Designing a nanobody against acylphosphatase

The binder covers a patch of acylphosphatase where a helix lies alongside the edge of a beta sheet. The helix presents mostly charged side chains, while the neighboring strand offers hydrophobic side chains and exposed backbone.

Target sequence: MSEKSRIRIFVSGSVQGVFFRSQTKNKAEELGLFGWVRNLTDGRVEILAEGEREKLEKLVDWARKGPDSARVDGLQIDWQEFKGEFEDFEIKYGG

Starting nanobody: QVQLVESGGGLVQPGGSLRLSCAASGFTLSKYDMSWVRQAPGEGFEWVSSIFSSGRTTDGDSAKGRFTTSRDDAKNTLYLQMSNLQPEDTGVYYCATGFIITLDRSLGSWGQGTQVTVSS

Predicted starting complex, target first:
Amino acid sequence: MSEKSRIRIFVSGSVQGVFFRSQTKNKAEELGLFGWVRNLTDGRVEILAEGEREKLEKLVDWARKGPDSARVDGLQIDWQEFKGEFEDFEIKYGG
Amino acid sequence: QVQLVESGGGLVQPGGSLRLSCAASGFTLSKYDMSWVRQAPGEGFEWVSSIFSSGRTTDGDSAKGRFTTSRDDAKNTLYLQMSNLQPEDTGVYYCATGFIITLDRSLGSWGQGTQVTVSS
Repeated sequence: MSEKSRIRIFVSGSVQGVFFRSQTKNKAEELGLFGWVRNLTDGRVEILAEGEREKLEKLVDWARKGPDSARVDGLQIDWQEFKGEFEDFEIKYGG
Repeated sequence: QVQLVESGGGLVQPGGSLRLSCAASGFTLSKYDMSWVRQAPGEGFEWVSSIFSSGRTTDGDSAKGRFTTSRDDAKNTLYLQMSNLQPEDTGVYYCATGFIITLDRSLGSWGQGTQVTVSS
């Protein structure tokens, strides 16, 4: 049984207004991950996701590249203990 | 407490190979994500590659196909095997705790770096 975990990701670069949130949701659903993604007022994208550790790592690999129209300058990630807090993956607004 | 010491740099000809080492002390290296970054003379930092605590690696564009990151848990040491080196790979190479380092240095522990010079 794969280990469950939780990750917070901050994506910096030219990452807003380029379909980052919608493509993150699609990728997370493909990977079977739950949580959310949102734009931050400082121009970053924030992702909070839970699920199998291996799948979370694949989400990080995807987020490093992002959509074709994005330019990802970097990621900051924070691994956390799995809480089982979410039942879907959604786009959040605000923050 | 946390200490990272890079070694293995040097002068090589274009097309050459080097293996860099990063010896960690004060923590168990395999419990953390780790990264290699580099800085060319007069330039900012460039992310080279990272390894997750799971052992899975992710490479930056400059490293893809030429550099391999690995780790020896028994020796608490991170490695960067570099091949087909070119003059543009010249710079100081650092290992650091954490995944992918951005515009400014994020929190994390960095070593002092090891110089790689690629010149004929």

All structures and outcomes here are computed, with no assay behind them. Numbering runs sequentially along each chain and follows no antibody scheme. Mutations are always in the binder, and each candidate is compared with the template, meaning the best design so far.

The first candidate combines Asp33 to Phe, Ile100 to Met and Gly108 to Ser. Asp33, in CDR1, forms a salt bridge with target Arg53 and a hydrogen bond to target Trp79. In CDR3, Ile100 grazes target Leu75 and Gly108 has no stable contact. Once these mutations are introduced, the nanobody becomes a weaker predicted binder. It has no reliable placement on the target. Losing the salt bridge may matter, but the effects cannot be separated.

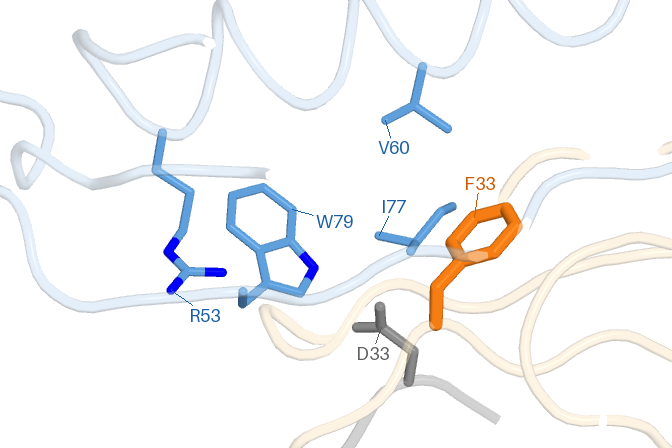
Asp33 to Phe near target Arg53, Val60, Ile77 and Trp79, with the old side chain gray, the new one orange and target residues blue. Dashes in these pictures mark polar contacts in a single prediction; a bond that most other predictions lack is treated as absent in the text.

Next comes Ser106 to Tyr, at a CDR3 position with no consistent target contact. The predicted outcome for binding is a decline. Tyrosine finds no steady partner either, while binder Arg105 now sits near target Arg44. Repulsion between those positive charges could be the cost.

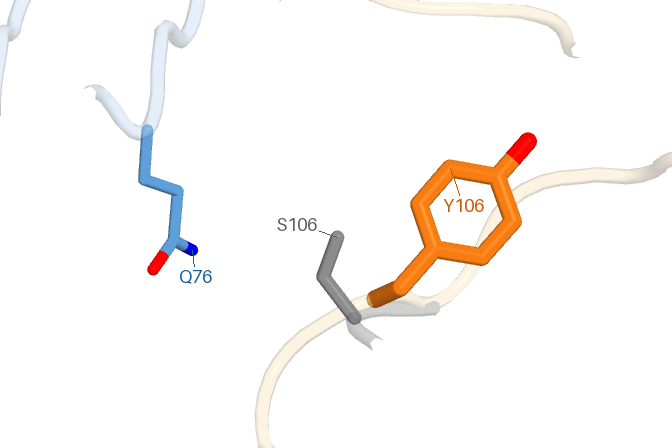
Ser106 to Tyr, shown with target Gln76.

Arg56 to Glu reverses the charge of a CDR2 residue that forms a salt bridge with target Asp61. In this model, the mutation appears to leave the binder far worse at binding, without a dependable pose. Glutamate would face Asp61 and nearby Glu57 on the target helix, probably turning attraction into repulsion.

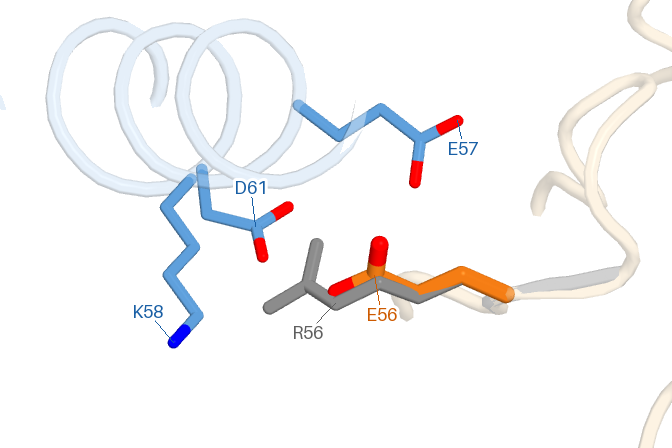
Arg56 to Glu, overlaid on the template pose, with target Glu57, Lys58 and Asp61.

Phe52 to Leu alters a CDR2 residue that rests against target Glu57, Val60 and Trp79. For predicted binding, this is very harmful, and no convincing complex emerges. Leucine is still hydrophobic, so the likely loss is the broad, flat ring that spans helix and strand.

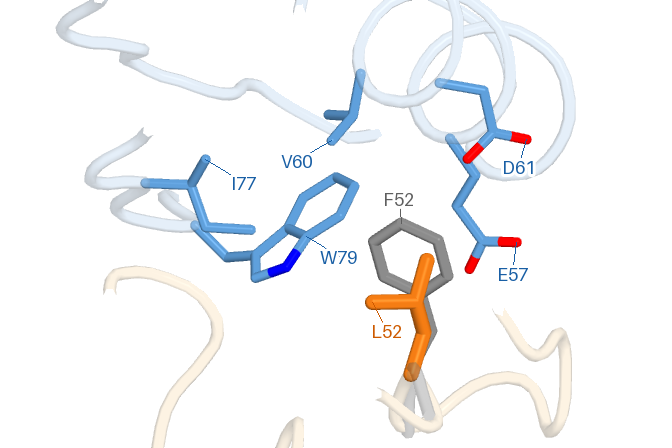
Phe52 to Leu, overlaid on the template pose, with target Glu57, Val60, Asp61, Ile77 and Trp79.

Another candidate carries Arg56 to Ser, Thr58 to Trp and Thr102 to Leu. In CDR2, Arg56 pairs with target Asp61 and Thr58 hydrogen bonds to it, while CDR3's Thr102 lies against target Gly74. The prediction is a large loss of affinity. The binder's position becomes uncertain. Stripping Asp61 of its partners is a plausible cause, though the bulkier replacements could also contribute.

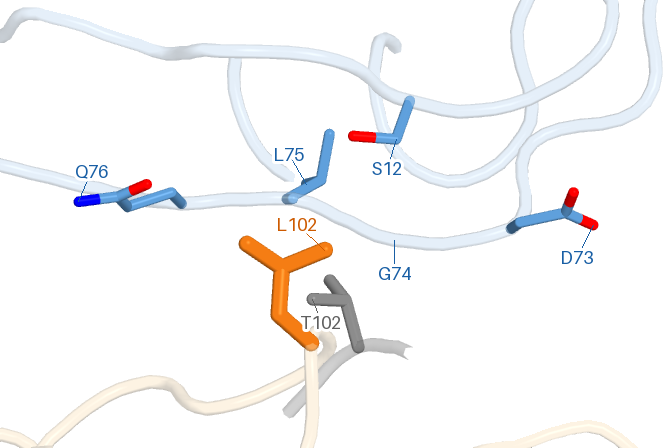
Thr102 to Leu with target Ser12, Asp73, Gly74, Leu75 and Gln76.

Now take Asp33 to Glu, Phe99 to His and Thr102 to Ser. Asp33 engages target Arg53 and Trp79, Phe99 in CDR3 packs against target Val60, Leu75 and Ile77, and Thr102 touches target Gly74. With these mutations, the modelled binding becomes weaker.

The pose shifts. Glu33 keeps the bond to Trp79 and meets Ile77 but lacks the salt bridge. His99 retains the packing and adds hydrogen bonds to target Arg64 and the Leu75 backbone, and Ser102 bonds to target Asp73. Elsewhere, binder Phe52 leaves Trp79 and binder Thr58 loses target Asp61. The new hydrogen bonds apparently do not repay those losses.

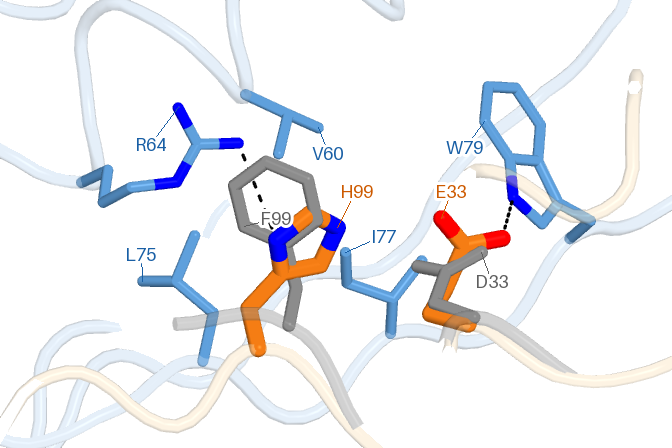
Phe99 to His and Asp33 to Glu, with the old binder laid onto the new pose, beside target Val60, Arg64, Leu75, Ile77 and Trp79.

Three mutations are made in CDR3: Thr102 to Ser, Leu107 to Lys and Gly108 to Thr. Of the old residues, only Thr102 has a steady contact, with target Gly74. The computed result is a decline in binding. Ser102 loses that contact, Lys107 merely brushes target Gln76, and Thr108 has no regular partner. A salt bridge from binder framework Asp61 to target Lys65 also disappears, so the candidate seems to give up contacts for little return.

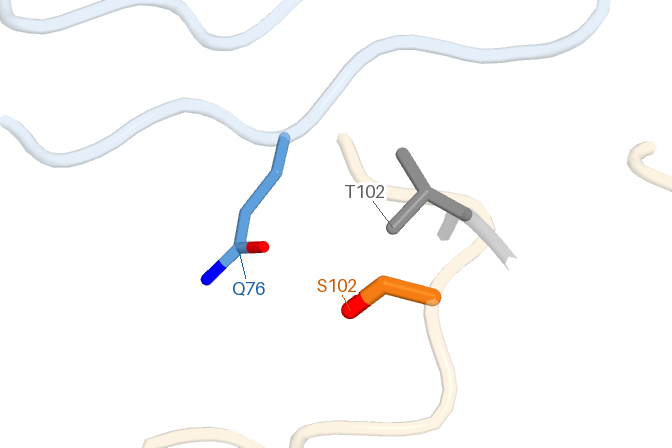
Thr102 to Ser, with the old binder laid onto the new pose, and target Gln76.

Asp33 to Val, on its own, replaces the acid that engages target Arg53 and Trp79. The model suggests a binder that is much worse at binding, and it cannot settle on a pose. Valine cannot make those polar interactions and is probably too short to compensate through packing.

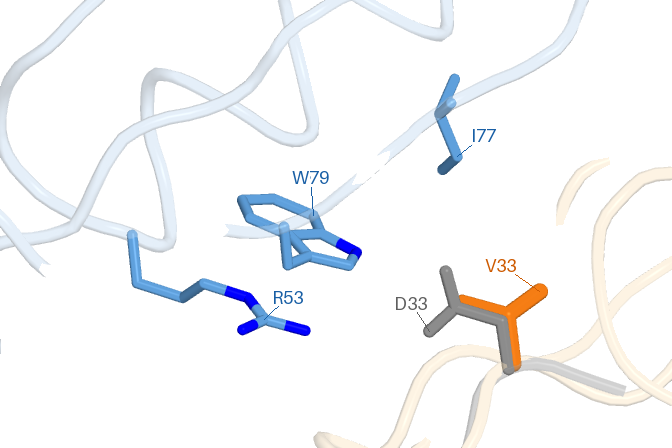
Asp33 to Val, overlaid on the template pose, with target Arg53, Ile77 and Trp79.

The next set is Asp33 to Phe, Ser53 to Asp and Ile100 to Met. Asp33 again starts out bound to target Arg53 and Trp79, Ser53 in CDR2 hydrogen bonds to that same arginine, and Ile100 skims target Leu75. For predicted binding, the combination is beneficial, and it becomes the template.

In a shifted pose, Phe33 packs against target Val60 and Ile77. Binder Asp53 takes over the salt bridge to target Arg53 and the hydrogen bond to Trp79, despite lying close to the like-charged target Glu57. Binder Arg56 gains a salt bridge to Glu57, while Met100 has only glancing contacts. Moving the acid probably frees position 33 for hydrophobic packing. The first candidate also has Phe33 and Met100 but lacks Asp53, which fits this reading, although its Gly108 mutation clouds the comparison.

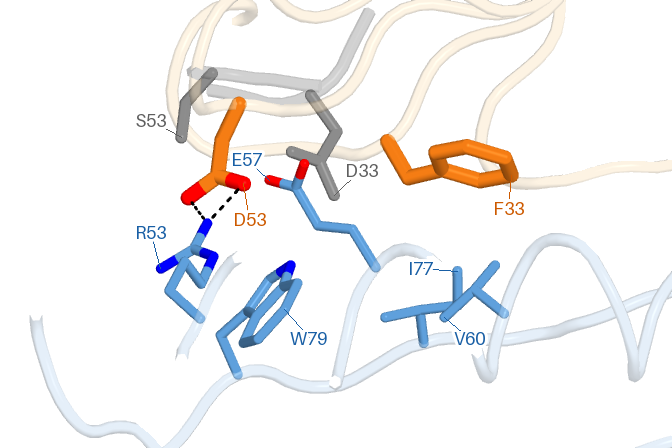
Asp33 to Phe and Ser53 to Asp with target Arg53, Glu57, Val60, Ile77 and Trp79.

Phe33 to Thr replaces the ring now lying on target Val60 and Ile77. The predicted outcome is a steep loss of affinity, with no trustworthy pose. Like valine, threonine is short and branched, and it probably cannot reach across this hydrophobic patch.

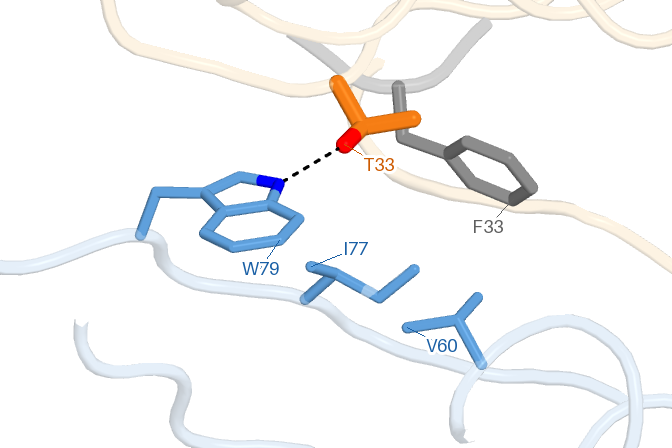
Phe33 to Thr with target Val60, Ile77 and Trp79.

Gly98 to Pro, Phe99 to Ile and Leu107 to Ile come together in CDR3. Gly98 lightly touches target Leu75. Phe99 packs against target Arg64, Gly74 and Leu75 and pairs backbone to backbone with Leu75, while the Leu107 backbone bonds to target Gln76. Once these are introduced, the nanobody is predicted to bind far more weakly. No clear docking arrangement remains. Proline might distort the backbone pairing and isoleucine might fill the ring's space poorly, but neither is tested alone.

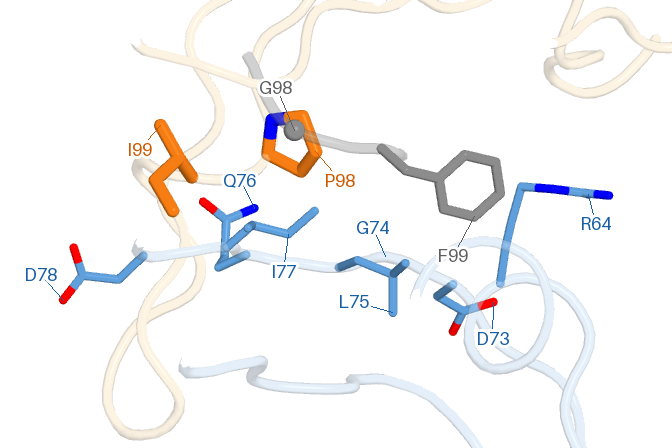
Phe99 to Ile and Gly98 to Pro, overlaid on the template pose, with target Arg64 and Asp73 through Asp78.

A single mutation follows, Leu107 to Ile, where the old residue's backbone bonds to target Gln76. The predicted outcome for binding is an improvement, and this becomes the template. Ile107 keeps the bond and packs against target Ser12 and Gly74, while binder Phe33 extends its contact to target Leu75. Branching closer to the backbone may help seat the loop on the sheet. The result also suggests that the previous candidate's loss stems from position 98, position 99 or both.

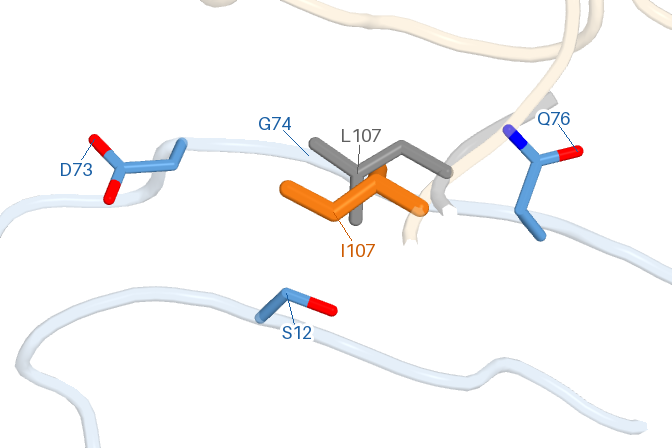
Leu107 to Ile with target Ser12, Asp73, Gly74 and Gln76.

Consider Phe33 to Asp, Phe99 to His and Ile107 to Leu. Phe33 covers target Val60, Leu75 and Ile77, Phe99 lies between target Arg64 and the strand around Leu75, and Ile107 sits on target Ser12 and Gly74. In this model, the set appears to leave the binder far worse at binding.

His99 keeps the backbone pairing and bonds to Arg64, and Leu107 packs much as isoleucine does. Asp33, however, offers only a hydrogen bond to target Trp79, which binder Asp53 loses. Binder Phe52 also parts from Ile77. Reduced hydrophobic cover is a likely explanation, though no mutation is isolated.

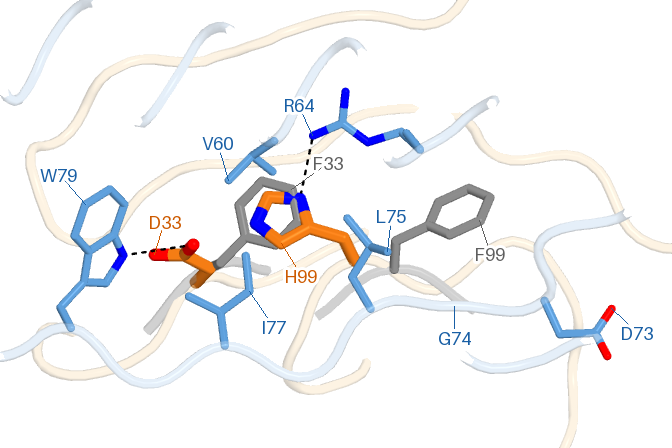
Phe99 to His and Phe33 to Asp with target Val60, Arg64, Asp73, Gly74, Leu75, Ile77 and Trp79.

Another candidate has Ser54 to His, Phe99 to Gln and Met100 to Asn. Ser54, in CDR2, hydrogen bonds to target Glu57. Phe99 packs against target Arg64, Val72, Gly74 and Leu75, and Met100 just skirts the strand. For computed binding, the set is very harmful, leaving no well-defined pose. Glutamine may be a poor substitute for the ring, and histidine may crowd the helix.

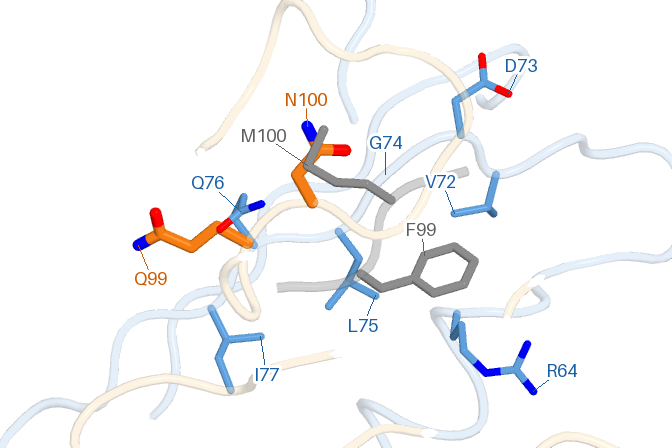
Phe99 to Gln and Met100 to Asn, overlaid on the template pose, with target Arg64 and Val72 through Ile77.

Next are Phe52 to Arg, Met100 to Lys and Gly108 to Ser. Phe52 rests on target Glu57, Val60 and Ile77, whereas Met100 and Gly108 make only faint contact around target Gln76. The prediction is a major loss of affinity, and the binder cannot be placed reliably. Putting a charge against Val60 and Ile77 is the leading suspect, since even leucine substitutes poorly for Phe52 in the starting design.

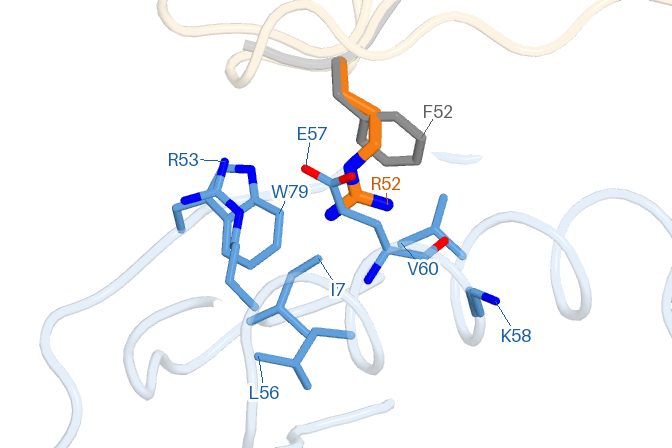
Phe52 to Arg, overlaid on the template pose, with target Ile7, Arg53, Leu56, Glu57, Lys58, Val60 and Trp79.

Asp53 to Tyr is combined with Thr102 to Arg and Ile107 to Leu. Binder Asp53 engages target Arg53 and Trp79, Thr102 grazes target Asp73, and Ile107 packs against target Ser12 and Gly74. With these in place, predicted binding becomes much weaker and the pose is unresolved. Tyrosine cannot supply the salt bridge, and the return to leucine undoes an earlier gain, so the cost may be shared.

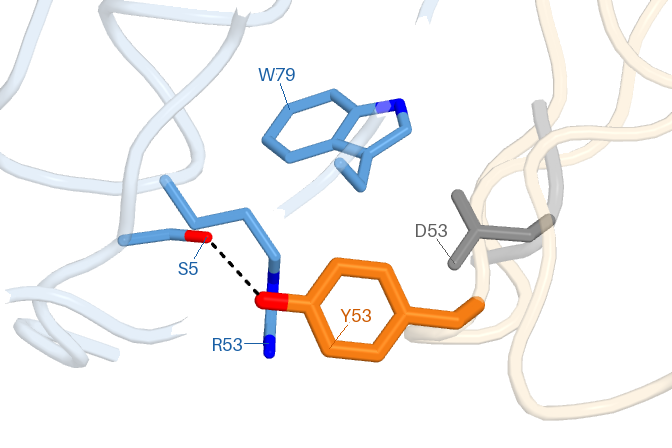
Asp53 to Tyr with target Ser5, Arg53 and Trp79.

Three more mutations are made: Arg56 to Leu, Phe99 to Tyr and Ile107 to Pro. Arg56 forms salt bridges with target Glu57 and Asp61, Phe99 sits between target Arg64 and the strand, and Ile107 bonds through its backbone to target Gln76. The modelled outcome is a sharp decline in binding, with no credible pose. Leucine removes the charge pairing, tyrosine adds a hydroxyl that may not fit, and proline constrains the backbone. Any of these could be responsible.

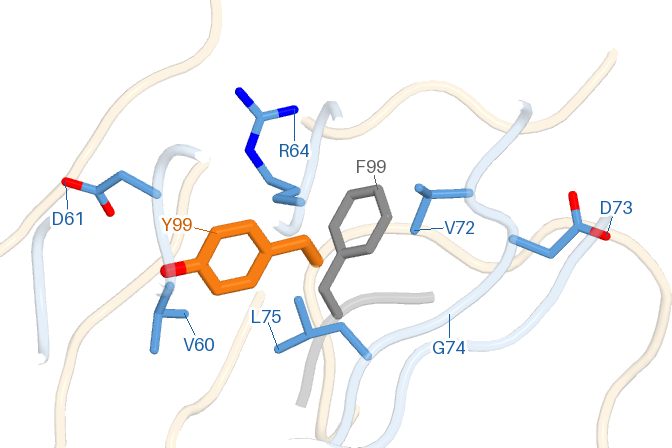
Phe99 to Tyr, overlaid on the template pose, with target Val60, Asp61, Arg64 and Val72 through Leu75.

Now consider Asp53 to Met, Arg56 to Tyr and Ile107 to Tyr. Binder Asp53 pairs with target Arg53, Arg56 pairs with target Glu57 and Asp61, and Ile107 lies on target Ser12 and Gly74. The model indicates that this candidate is far worse at binding.

The pose moves. Met53 packs against target Arg53 and Trp79, Tyr56 hydrogen bonds to target Asp61, and Tyr107 leans on target Gln76. Binder Thr58 gains hydrogen bonds to the helix, but binder Phe33 loses Val60 and Leu75, and binder Phe52 loses Ile77. Neutral contacts seem unable to make up for the missing salt bridges and aromatic packing.

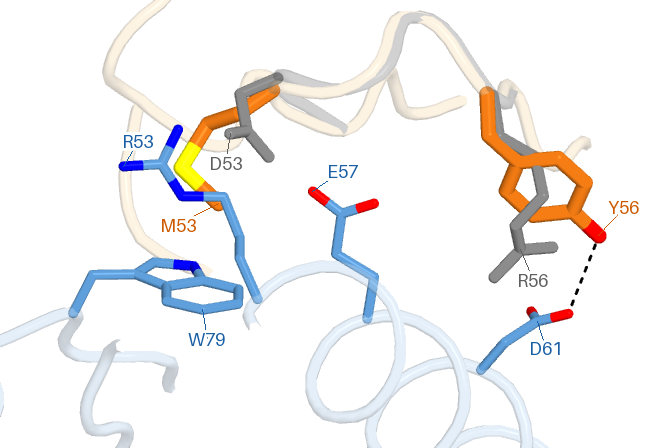
Asp53 to Met and Arg56 to Tyr, with the old binder laid onto the new pose, beside target Arg53, Glu57, Asp61 and Trp79.

The best design overall carries Asp33 to Phe, Ser53 to Asp, Ile100 to Met and Leu107 to Ile. It is predicted to bind far better than the starting nanobody, although confidence in its modelled interface is only moderate.

Final sequence: QVQLVESGGGLVQPGGSLRLSCAASGFTLSKYFMSWVRQAPGEGFEWVSSIFDSGRTTDGDSAKGRFTTSRDDAKNTLYLQMSNLQPEDTGVYYCATGFMITLDRSIGSWGQGTQVTVSS

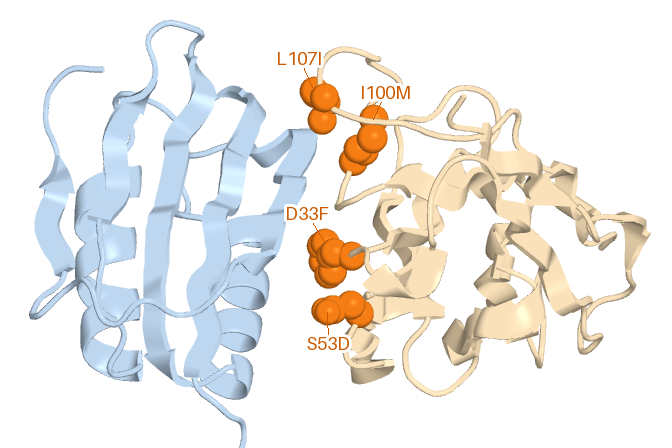
The whole final complex, with the target pale blue, the binder pale orange and side chains that differ from the start as orange spheres.

Against this target, the predictions favor aromatic packing flanked by complementary charges. Phenylalanines at binder positions 33 and 52 cover the patch around target Val60 and Ile77, and Phe99 fits between target Arg64 and the strand. The evidence for Phe99 is less direct, because it is only ever mutated alongside other residues. At the rim, the preferred arrangement is an acid at binder position 53 for target Arg53 and Trp79, and arginine at position 56 for target Glu57 and Asp61, supported by a hydrogen bond from binder Ser54 to Glu57.

Along the sheet, the predictions favor a CDR3 that pairs its backbone with target Asp73 and Leu75, with isoleucine at position 107 against target Ser12 and Gly74. Met100 makes little contact and has no demonstrated benefit of its own. They argue against short branched side chains at position 33, losing the ring at 52, an acid at 56 and tyrosine at 106, and against giving up salt bridges or hydrophobic packing merely to gain hydrogen bonds.